Client: The target is a galactosyltransferase-like protein from Bacteroides: MRKEATDLTIMILIRTDSIARLENVTAVIQHLQRSLNTRICLREADCYCNGILQSALNTCIDYEFIEDDDPILYKTWHFNRMMTHADTPFVAIWDADTIAGSEAIGQCLDQLRKQNADMALPYNGVCLDTSNILRALYLKKQDEEVLMQNIGKMERLSERVMTGGAVMMNRQKFIEIGGENEAYYGWGDDDYDRYIRFMNHGLKIYRTRNVLFHLSHPRGMNSGFNTELHSRISKGQLYKTQNMMP

The starting minibinder is: MIDFKKFRKKFKEFAKKELEKFKKEVKKLKKDSGGSLDEKARRLIARKYRRMFQKLLGKALKQ

Folding the sequences together gives this model.
């Protein structure tokens, strides 16, 4: 039975540089729909609308295509616009390639509803990359137990304690502390900047004990720093955020 | 519901000629630029590839 979550809007942003990313986002959305009866907003920002996501996804989601010829995906700008249009007390920023356990998602929503948390992550900071083999098995079976039963066969996506990937938040409180920091233009520490700002403002952060799963895909130009300038901008913004007083 | 296994196969067959054509264009641009590509040329090529890739996906969907 799906958990009722009409008080939540899940925001997903995608730019498709491979068929694997199209498969991944379709699987992520299907998993979220199995876990929750919730509003899902998918924004595709690219130079041309290929029509595949419209054909692959049902009408139960709010799909929007934004024509954007900029080779850099300006994620923080897009998420702030999507968040502004959301009319629910809770929002989630959800990567187009991550799977969190259904029970963990429900626990996060409960903590937000009880005001025990202002930000809730449905994982412990560890994200595991599925590899192509377990990804293929997951896509075939459409069952999170495929991933849960094979944790020992997956490698960490990052050695850092992650703060992005899947994040649920009190919308109003997120807006009050500035939302996404739009100084982060491309890939960078925007997710850690957000996390630090919640902490610096004395807001409550909750994590579940589970791991997060990352569905494998080829890495594109928006999966890391594109230039030395972007790296310097990201580091400079994080330094400012870390040294701000609430 | 799209069968991504069948679609991937169809896309590979459909895109093969255009990918070879694009590789020829990149080689010509590199030759015309003295054997290497500067940052502006690399950005132009990436933008052109991205648009080509998206259009090919749309065409493969429609046949």
């Amino acid at each position: 039975m799906r958990k009722e979550a009409t008080d939540l809007t899940i925001m997903i942003l995608i730019r498709t540089d491979s068929i694997a990313r199209l498969e991944n986002v379709t699987a992520v959305i299907q998993h979220l729909q199995r876990s929750l009866n919730t509003r899902i907003c998918l924004r595709e920002a690219d130079c041309y609308c290929n029509g595949i996501l419209q054909s692959a996804l049902n009408t139960c989601i709010d799909y929007e295509f934004i024509e954007d010829d900029d080779p850099i995906l300006y994620k923080t700008w897009h998420f702030n616009r999507m968040m502004t249009h959301a009319d629910t007390p809770f929002v989630a920023i959800w990567d187009a390639d991550t799977i969190a356990g259904s029970e963990a998602i429900g626990q996060c929503l409960d903590q937000l509803r009880k005001q025990n948390a202002d930000m809730a992550l449905p994982y412990n900071g560890v994200c595991l990359d599925t590899s192509n083999i377990l990804r293929a098995l997951y896509l075939k079976k459409q069952d999170e137990e495929v991933l849960m039963q094979n944790i020992g066969k997956m490698e960490r996506l990052s050695e850092r304690v992650m703060t992005g990937g899947a994040v649920m938040m009190n919308r109003q409180k997120f807006i009050e502390i500035g939302g996404e920091n739009e100084a982060y233009y491309g890939w960078g520490d925007d997710d850690y900047d957000r996390y630090i700002r919640f902490m610096n403002h004395g807001l409550k952060i909750y994590r579940t004990r589970n791991v997060l799963f990352h569905l494998s895909h080829p890495r594109g130009m928006n999966s890391g720093f594109n230039t030395e300038l972007h790296s310097r901008i990201s580091k400079g913004q994080l330094y400012k955020t870390q040294n701000m007083m609430p | 519901m799209i069968d991504f296994k069948k679609f991937r196969k169809k896309f590979k067959e459909f895109a093969k000629k255009e990918l070879e054509k694009f590789k020829k264009e990149v080689k010509k641009l590199k030759k015309d630029s003295g054997g290497s590509l500067d940052e502006k040329a690399r950005r132009l090529i990436a933008r052109k590839y991205r648009r080509m890739f998206q259009k090919l996906l749309g065409k493969a969907l429609k046949q």

Consultant: All structures and binding effects here come from computation, not measurement.

Client: Round one mutates the binder with Ile2Val and Phe7Leu. Ile2, in a loop, touches the target's Ile52, Ser55 and Ala56; Phe7, in helix 1, touches its Ile19 and Ile52. What happens?

Consultant: The prediction is about level, so the start remains the running best. Val2 no longer reaches Ile52, while Leu7 keeps both partners. Smaller hydrophobic side chains seem adequate here.

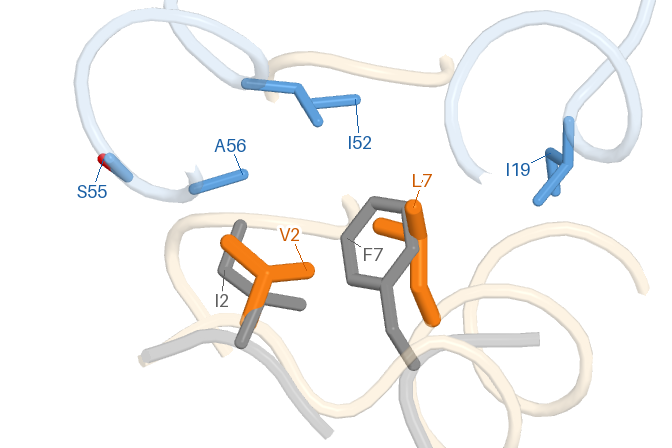
Ile2Val and Phe7Leu by target Ile19, Ile52, Ser55 and Ala56, with old side chains gray, new ones orange and the target blue. These views use one predicted model apiece and draw its polar contacts as dashes; some don't hold up in repeat predictions, and the text doesn't count them.

Client: Next come Met1Asn, Phe4His and Phe53Tyr. Met1 grazes target Gln30 and Ala56, Phe4 rests on target Leu22, Glu23, Thr26 and Ala56, and Phe53, in helix 2, meets target Asp17 and Ser18.

Consultant: A large predicted loss follows, with no reliable binding arrangement. All three mutations add polarity, which may weaken hydrophobic packing, but none can be singled out.

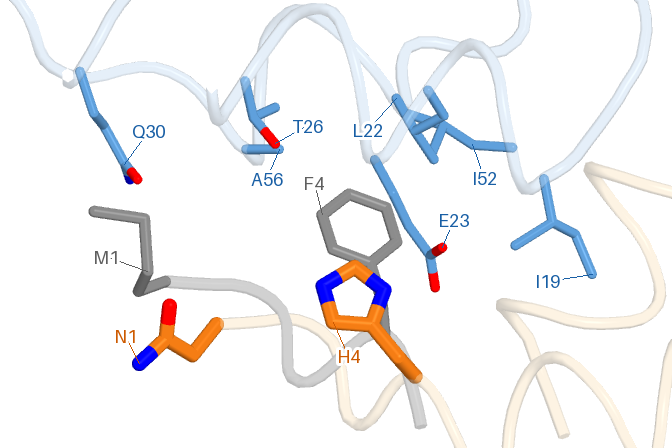
Phe4His and Met1Asn near target Leu22, Glu23, Thr26, Gln30 and Ala56.

Client: What about Arg51Leu, Phe53Glu and Gly58Ser? Arg51 touches target Cys47 and forms a salt bridge with target Asp69. Phe53 lies on the target's Asp17 and Ser18, and Gly58 brushes its Asn50.

Consultant: This ranks far worse, and its placement is uncertain. Glu53 would bring a negative charge near Asp17, and Leu51 cannot form a salt bridge; either might contribute.

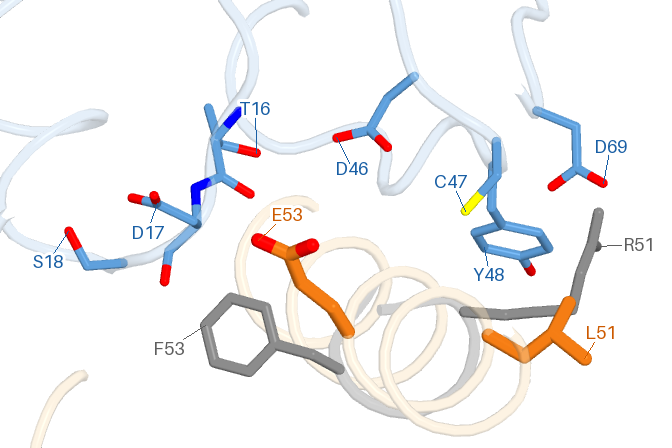
Phe53Glu and Arg51Leu overlaid on the earlier pose, near target Asp17, Ser18, Cys47 and Asp69.

Client: And Phe4Met, Phe7Asn and Phe53Tyr? These rings cover the target's Leu22 patch, its Ile19 and Ile52, and its Asp17 and Ser18, respectively.

Consultant: The predicted effect is strongly negative, without a dependable pose. Polar asparagine probably suits the two isoleucines less than leucine does, though Phe53Tyr is also shared with round two.

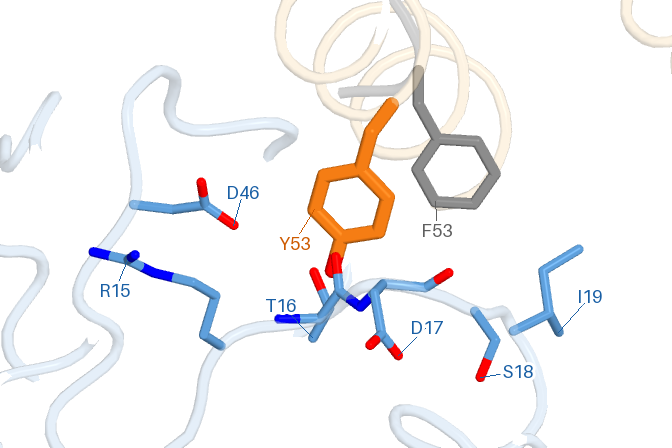
Phe53Tyr overlaid on the earlier pose, near target Asp17, Ser18 and Ile19.

Client: Round five pairs Met1Gly with Glu18Pro. Met1 only skims target Gln30 and Ala56, and Glu18, in helix 1, has no lasting target contact.

Consultant: The ranking hardly moves, and the start stays. Gly1 makes a backbone-to-backbone hydrogen bond with target Ser55, while Pro18 remains off the interface. Neither original side chain appears essential, even though proline usually disturbs a helix.

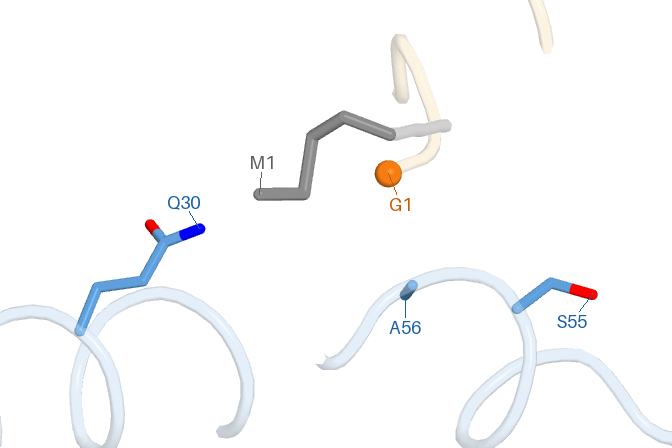
Met1Gly beside target Gln30, Ser55 and Ala56.

Client: How about Phe4Ile, Arg51Tyr and Leu57Met? Phe4 sits on the target's Leu22 patch, Arg51 meets its Cys47 and Asp69, and Leu57 lies against its Ile19, Asn50 and Ile52.

Consultant: That gives a predicted loss. Ile4 and Met57 keep the same partners. Tyr51 touches Cys47 and target Tyr48 but gives up the salt bridge, and binder Gln54 loses a hydrogen bond to target Thr16. Those lost bonds or a poorer fit could be responsible.

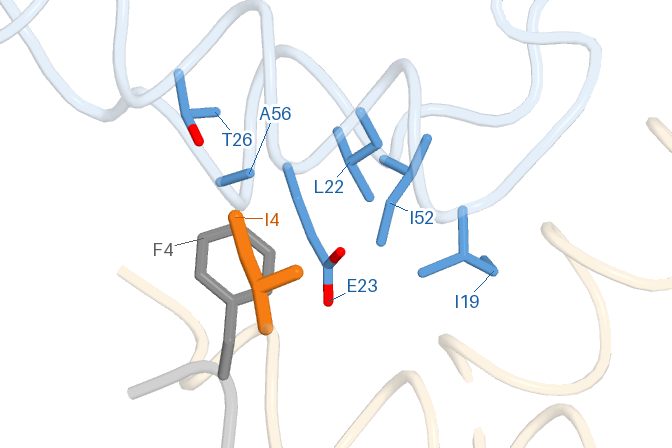
Phe4Ile among target Leu22, Glu23, Thr26 and Ala56.

Client: Then Glu18Pro with Gln54Asn? Glu18 is off the interface, while Gln54 hydrogen-bonds to target Thr16, Asp46 and Asn50 and leans on Asp46 and target Tyr48.

Consultant: The predicted effect is neutral, so neither is kept. The shorter Asn54 loses Thr16 but still bonds to Asp46 and Asn50 and touches Tyr48. An amide reaching those partners may be enough.

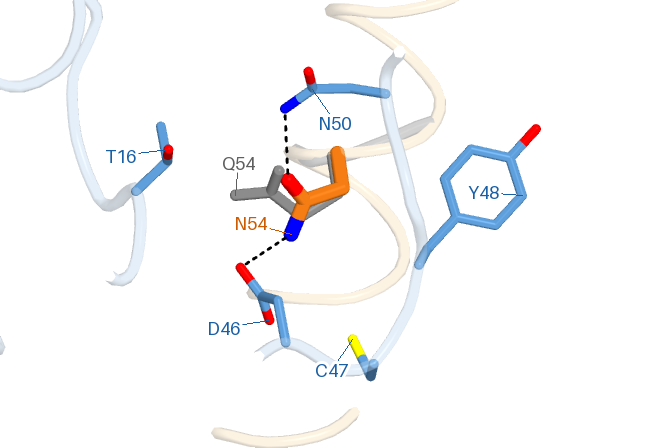
Gln54Asn with target Thr16, Asp46, Tyr48 and Asn50.

Client: Round eight brings Arg50Asn, Gly58His and Leu61His. Arg50 pairs with target Asp46, touches target Cys47, bonds to the target's Asp69 backbone and sits near its Arg15. Gly58 brushes target Asn50, and Leu61 covers target Gly51, Ile52 and Ser55.

Consultant: A predicted gain makes this the running best. His58 lies against the target's Tyr48 and Asn50, hydrogen-bonding to Tyr48. His61 keeps Ile52 and bonds to Ser55. The binder's Asn50 only grazes target Cys47 and Pro71, but its Arg43 now pairs with target Asp70 and its Ala46 meets target Pro71 and Met221. The histidines may suit this partly polar surface, and removing Arg50 may ease repulsion from Arg15; their shares cannot be separated.

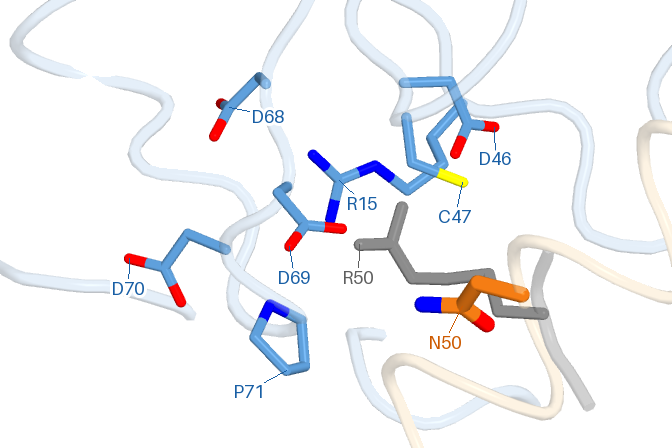
Arg50Asn near target Arg15, Asp46, Cys47, Asp69 and Pro71.

Client: On that design, what do Arg8Gln and Leu56Thr do? Arg8 touches target Ile19 and pairs with target Glu23, close to the target's positive Arg135. Leu56 has no stable target partner.

Consultant: The pair ranks worse. Gln8 keeps Ile19 but loses the salt bridge, as does binder Arg51 with target Asp69. Attraction to Glu23 may outweigh repulsion from Arg135, though threonine could also weaken helix 2.

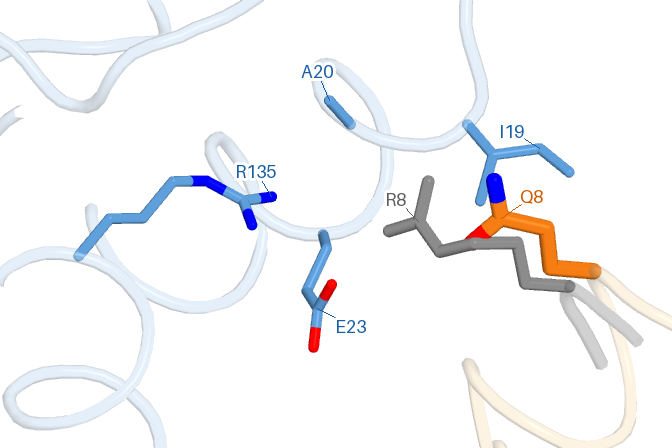
Arg8Gln beside target Ile19, Glu23 and Arg135.

Client: Now Arg8Ala, Gln54Asp and Leu57Gln. Arg8 meets target Ile19 and Glu23, Gln54 bonds to target Thr16, Asp46 and Asn50, and Leu57 rests on target Ile19, Asn50 and Ile52.

Consultant: The predicted loss is large, and no trustworthy pose emerges. Unlike asparagine, Asp54 cannot donate side-chain hydrogen bonds and could repel Asp46. Losing the Glu23 pairing and putting a polar group against the isoleucines may also hurt.

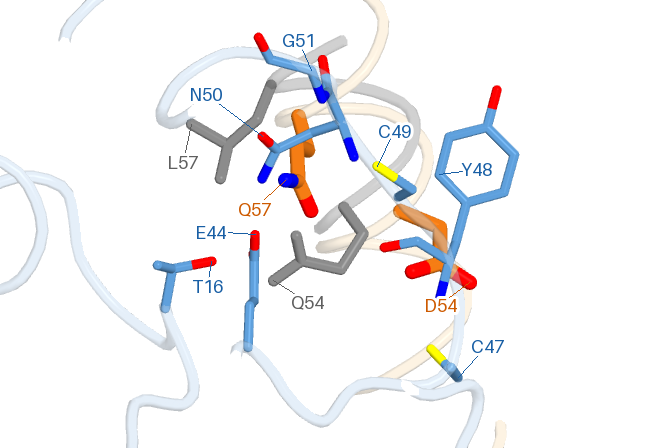
Gln54Asp and Leu57Gln overlaid on the earlier pose, near target Thr16, Tyr48 and Asn50.

Client: What of Ala46Val and Lys55Arg? Ala46 nestles against target Pro71 and Met221, and Lys55 lies along target Tyr48.

Consultant: Here the predicted effect is negative. Val46 keeps only Pro71, and Arg55 scarcely reaches Tyr48. Both larger side chains apparently fit less well, although either could account for the result.

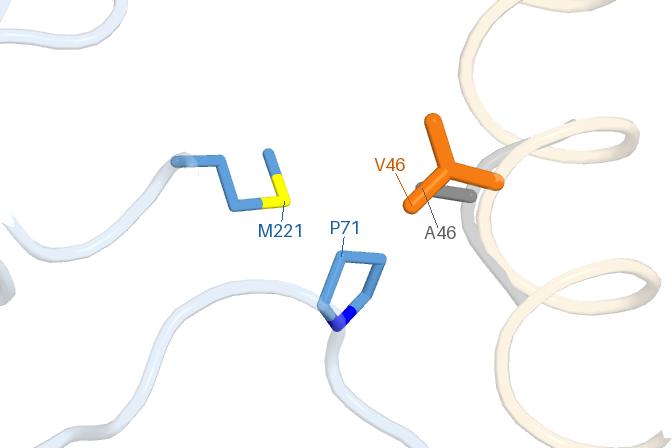
Ala46Val beside target Pro71 and Met221.

Client: Round twelve tries Phe11His, Arg47Glu and Phe53Tyr. Phe11 touches target Ile19, Arg47 pairs with target Asp69 and touches target Pro71, and Phe53 covers target Asp17 and Ser18.

Consultant: It ranks far worse, and the binder sits differently. His11 moves to target Ile72, Tyr53 to target Met221, and Glu47 has no steady partner. Reversing the charge beside Asp69 plausibly contributes, as may the more polar rings.

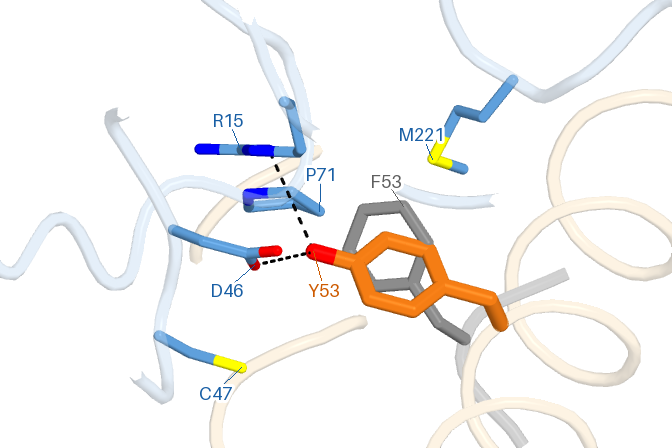
Phe53Tyr, with the old binder overlaid on the new pose, near target Arg15, Pro71 and Met221.

Client: And Phe7Leu with Lys55Leu? Phe7 contacts the target's Ile19 and Ile52, and Lys55 its Tyr48.

Consultant: This ranks better and becomes the running best. Both leucines retain those partners. Binder His58 switches its hydrogen bond from Tyr48 to the target's Asn50 backbone, and binder Arg51 lets go of target Cys47 and Asp69, so that salt bridge seems dispensable. Phe7Leu was part of a neutral pair earlier, which hints at leucine suiting the tyrosine ring, but Lys55Leu is not tested alone.

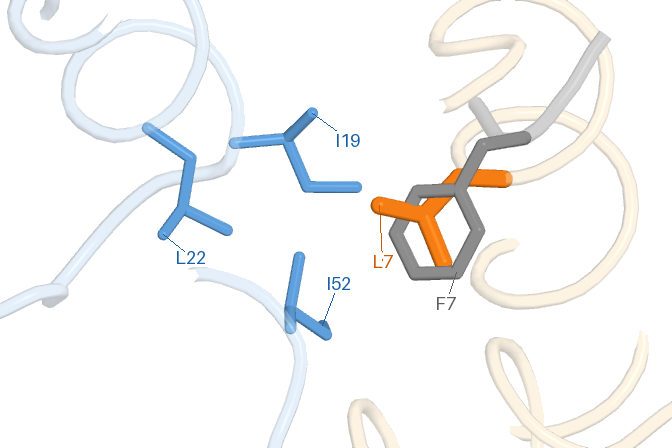
Phe7Leu among target Ile19, Leu22 and Ile52.

Client: What about Phe14Leu, Glu18Pro and Asp32Ala? All are in helix 1, without persistent target contacts.

Consultant: They bring a large predicted loss and no convincing pose. Contacts do not explain it. The binder's own fold may suffer, although Glu18Pro was tolerated in the starting design.

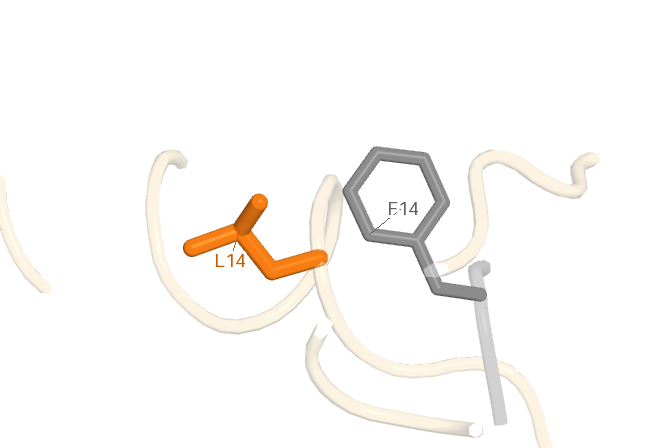
Phe14Leu overlaid on the earlier pose, with no target residue close enough to draw.

Client: How do Ile2Val, Phe53Leu and Lys59Glu fare? Ile2 touches target Ser55 and Ala56, Phe53 touches target Asp17 and Ser18, and Lys59 has no regular target partner.

Consultant: The predicted effect is sharply negative, with the placement unresolved. Ile2Val was tolerated earlier, so suspicion falls on losing the flat ring at 53 or reversing the charge at 59.

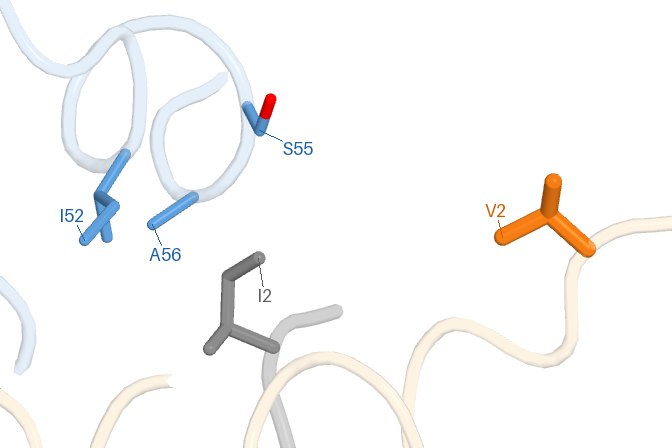
Ile2Val overlaid on the earlier pose, near target Ile52, Ser55 and Ala56.

Client: Which design comes out best overall?

Consultant: The one from round thirteen, carrying Phe7Leu, Arg50Asn, Lys55Leu, Gly58His and Leu61His. It ranks better than the start, with a confidently predicted interface: MIDFKKLRKKFKEFAKKELEKFKKEVKKLKKDSGGSLDEKARRLIARKYNRMFQLLLHKAHKQ

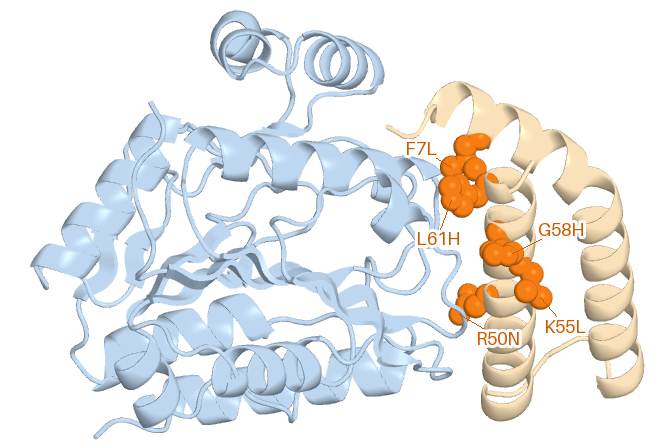
The final complex, target pale blue and binder pale orange, with side chains that differ from the start as orange spheres.

Client: What does this target want from a binder?

Consultant: The predictions favor hydrophobic side chains at binder positions 4, 7, 11 and 57, covering the target's Ile19, Leu22 and Ile52. They favor keeping Phe53 over target Asp17 and Ser18: every variant replacing it ranks far worse, though always with other mutations. Position 54 suits a neutral amide that bonds to target Asp46 and Asn50.

The best design also sets binder Leu55 and His58 against target Tyr48, His61 against target Ser55, and a small Ala46 against target Pro71 and Met221, with neutral asparagine at binder position 50. Its Arg8, Arg43 and Arg47 pair with target Glu23, Asp70 and Asp69, respectively.

The predictions argue against polar groups on the isoleucine patch, acidic residues at binder positions 47, 53 and 54, and assuming that residues away from the interface are free to change. Since mutations come in groups, each preference remains an inference.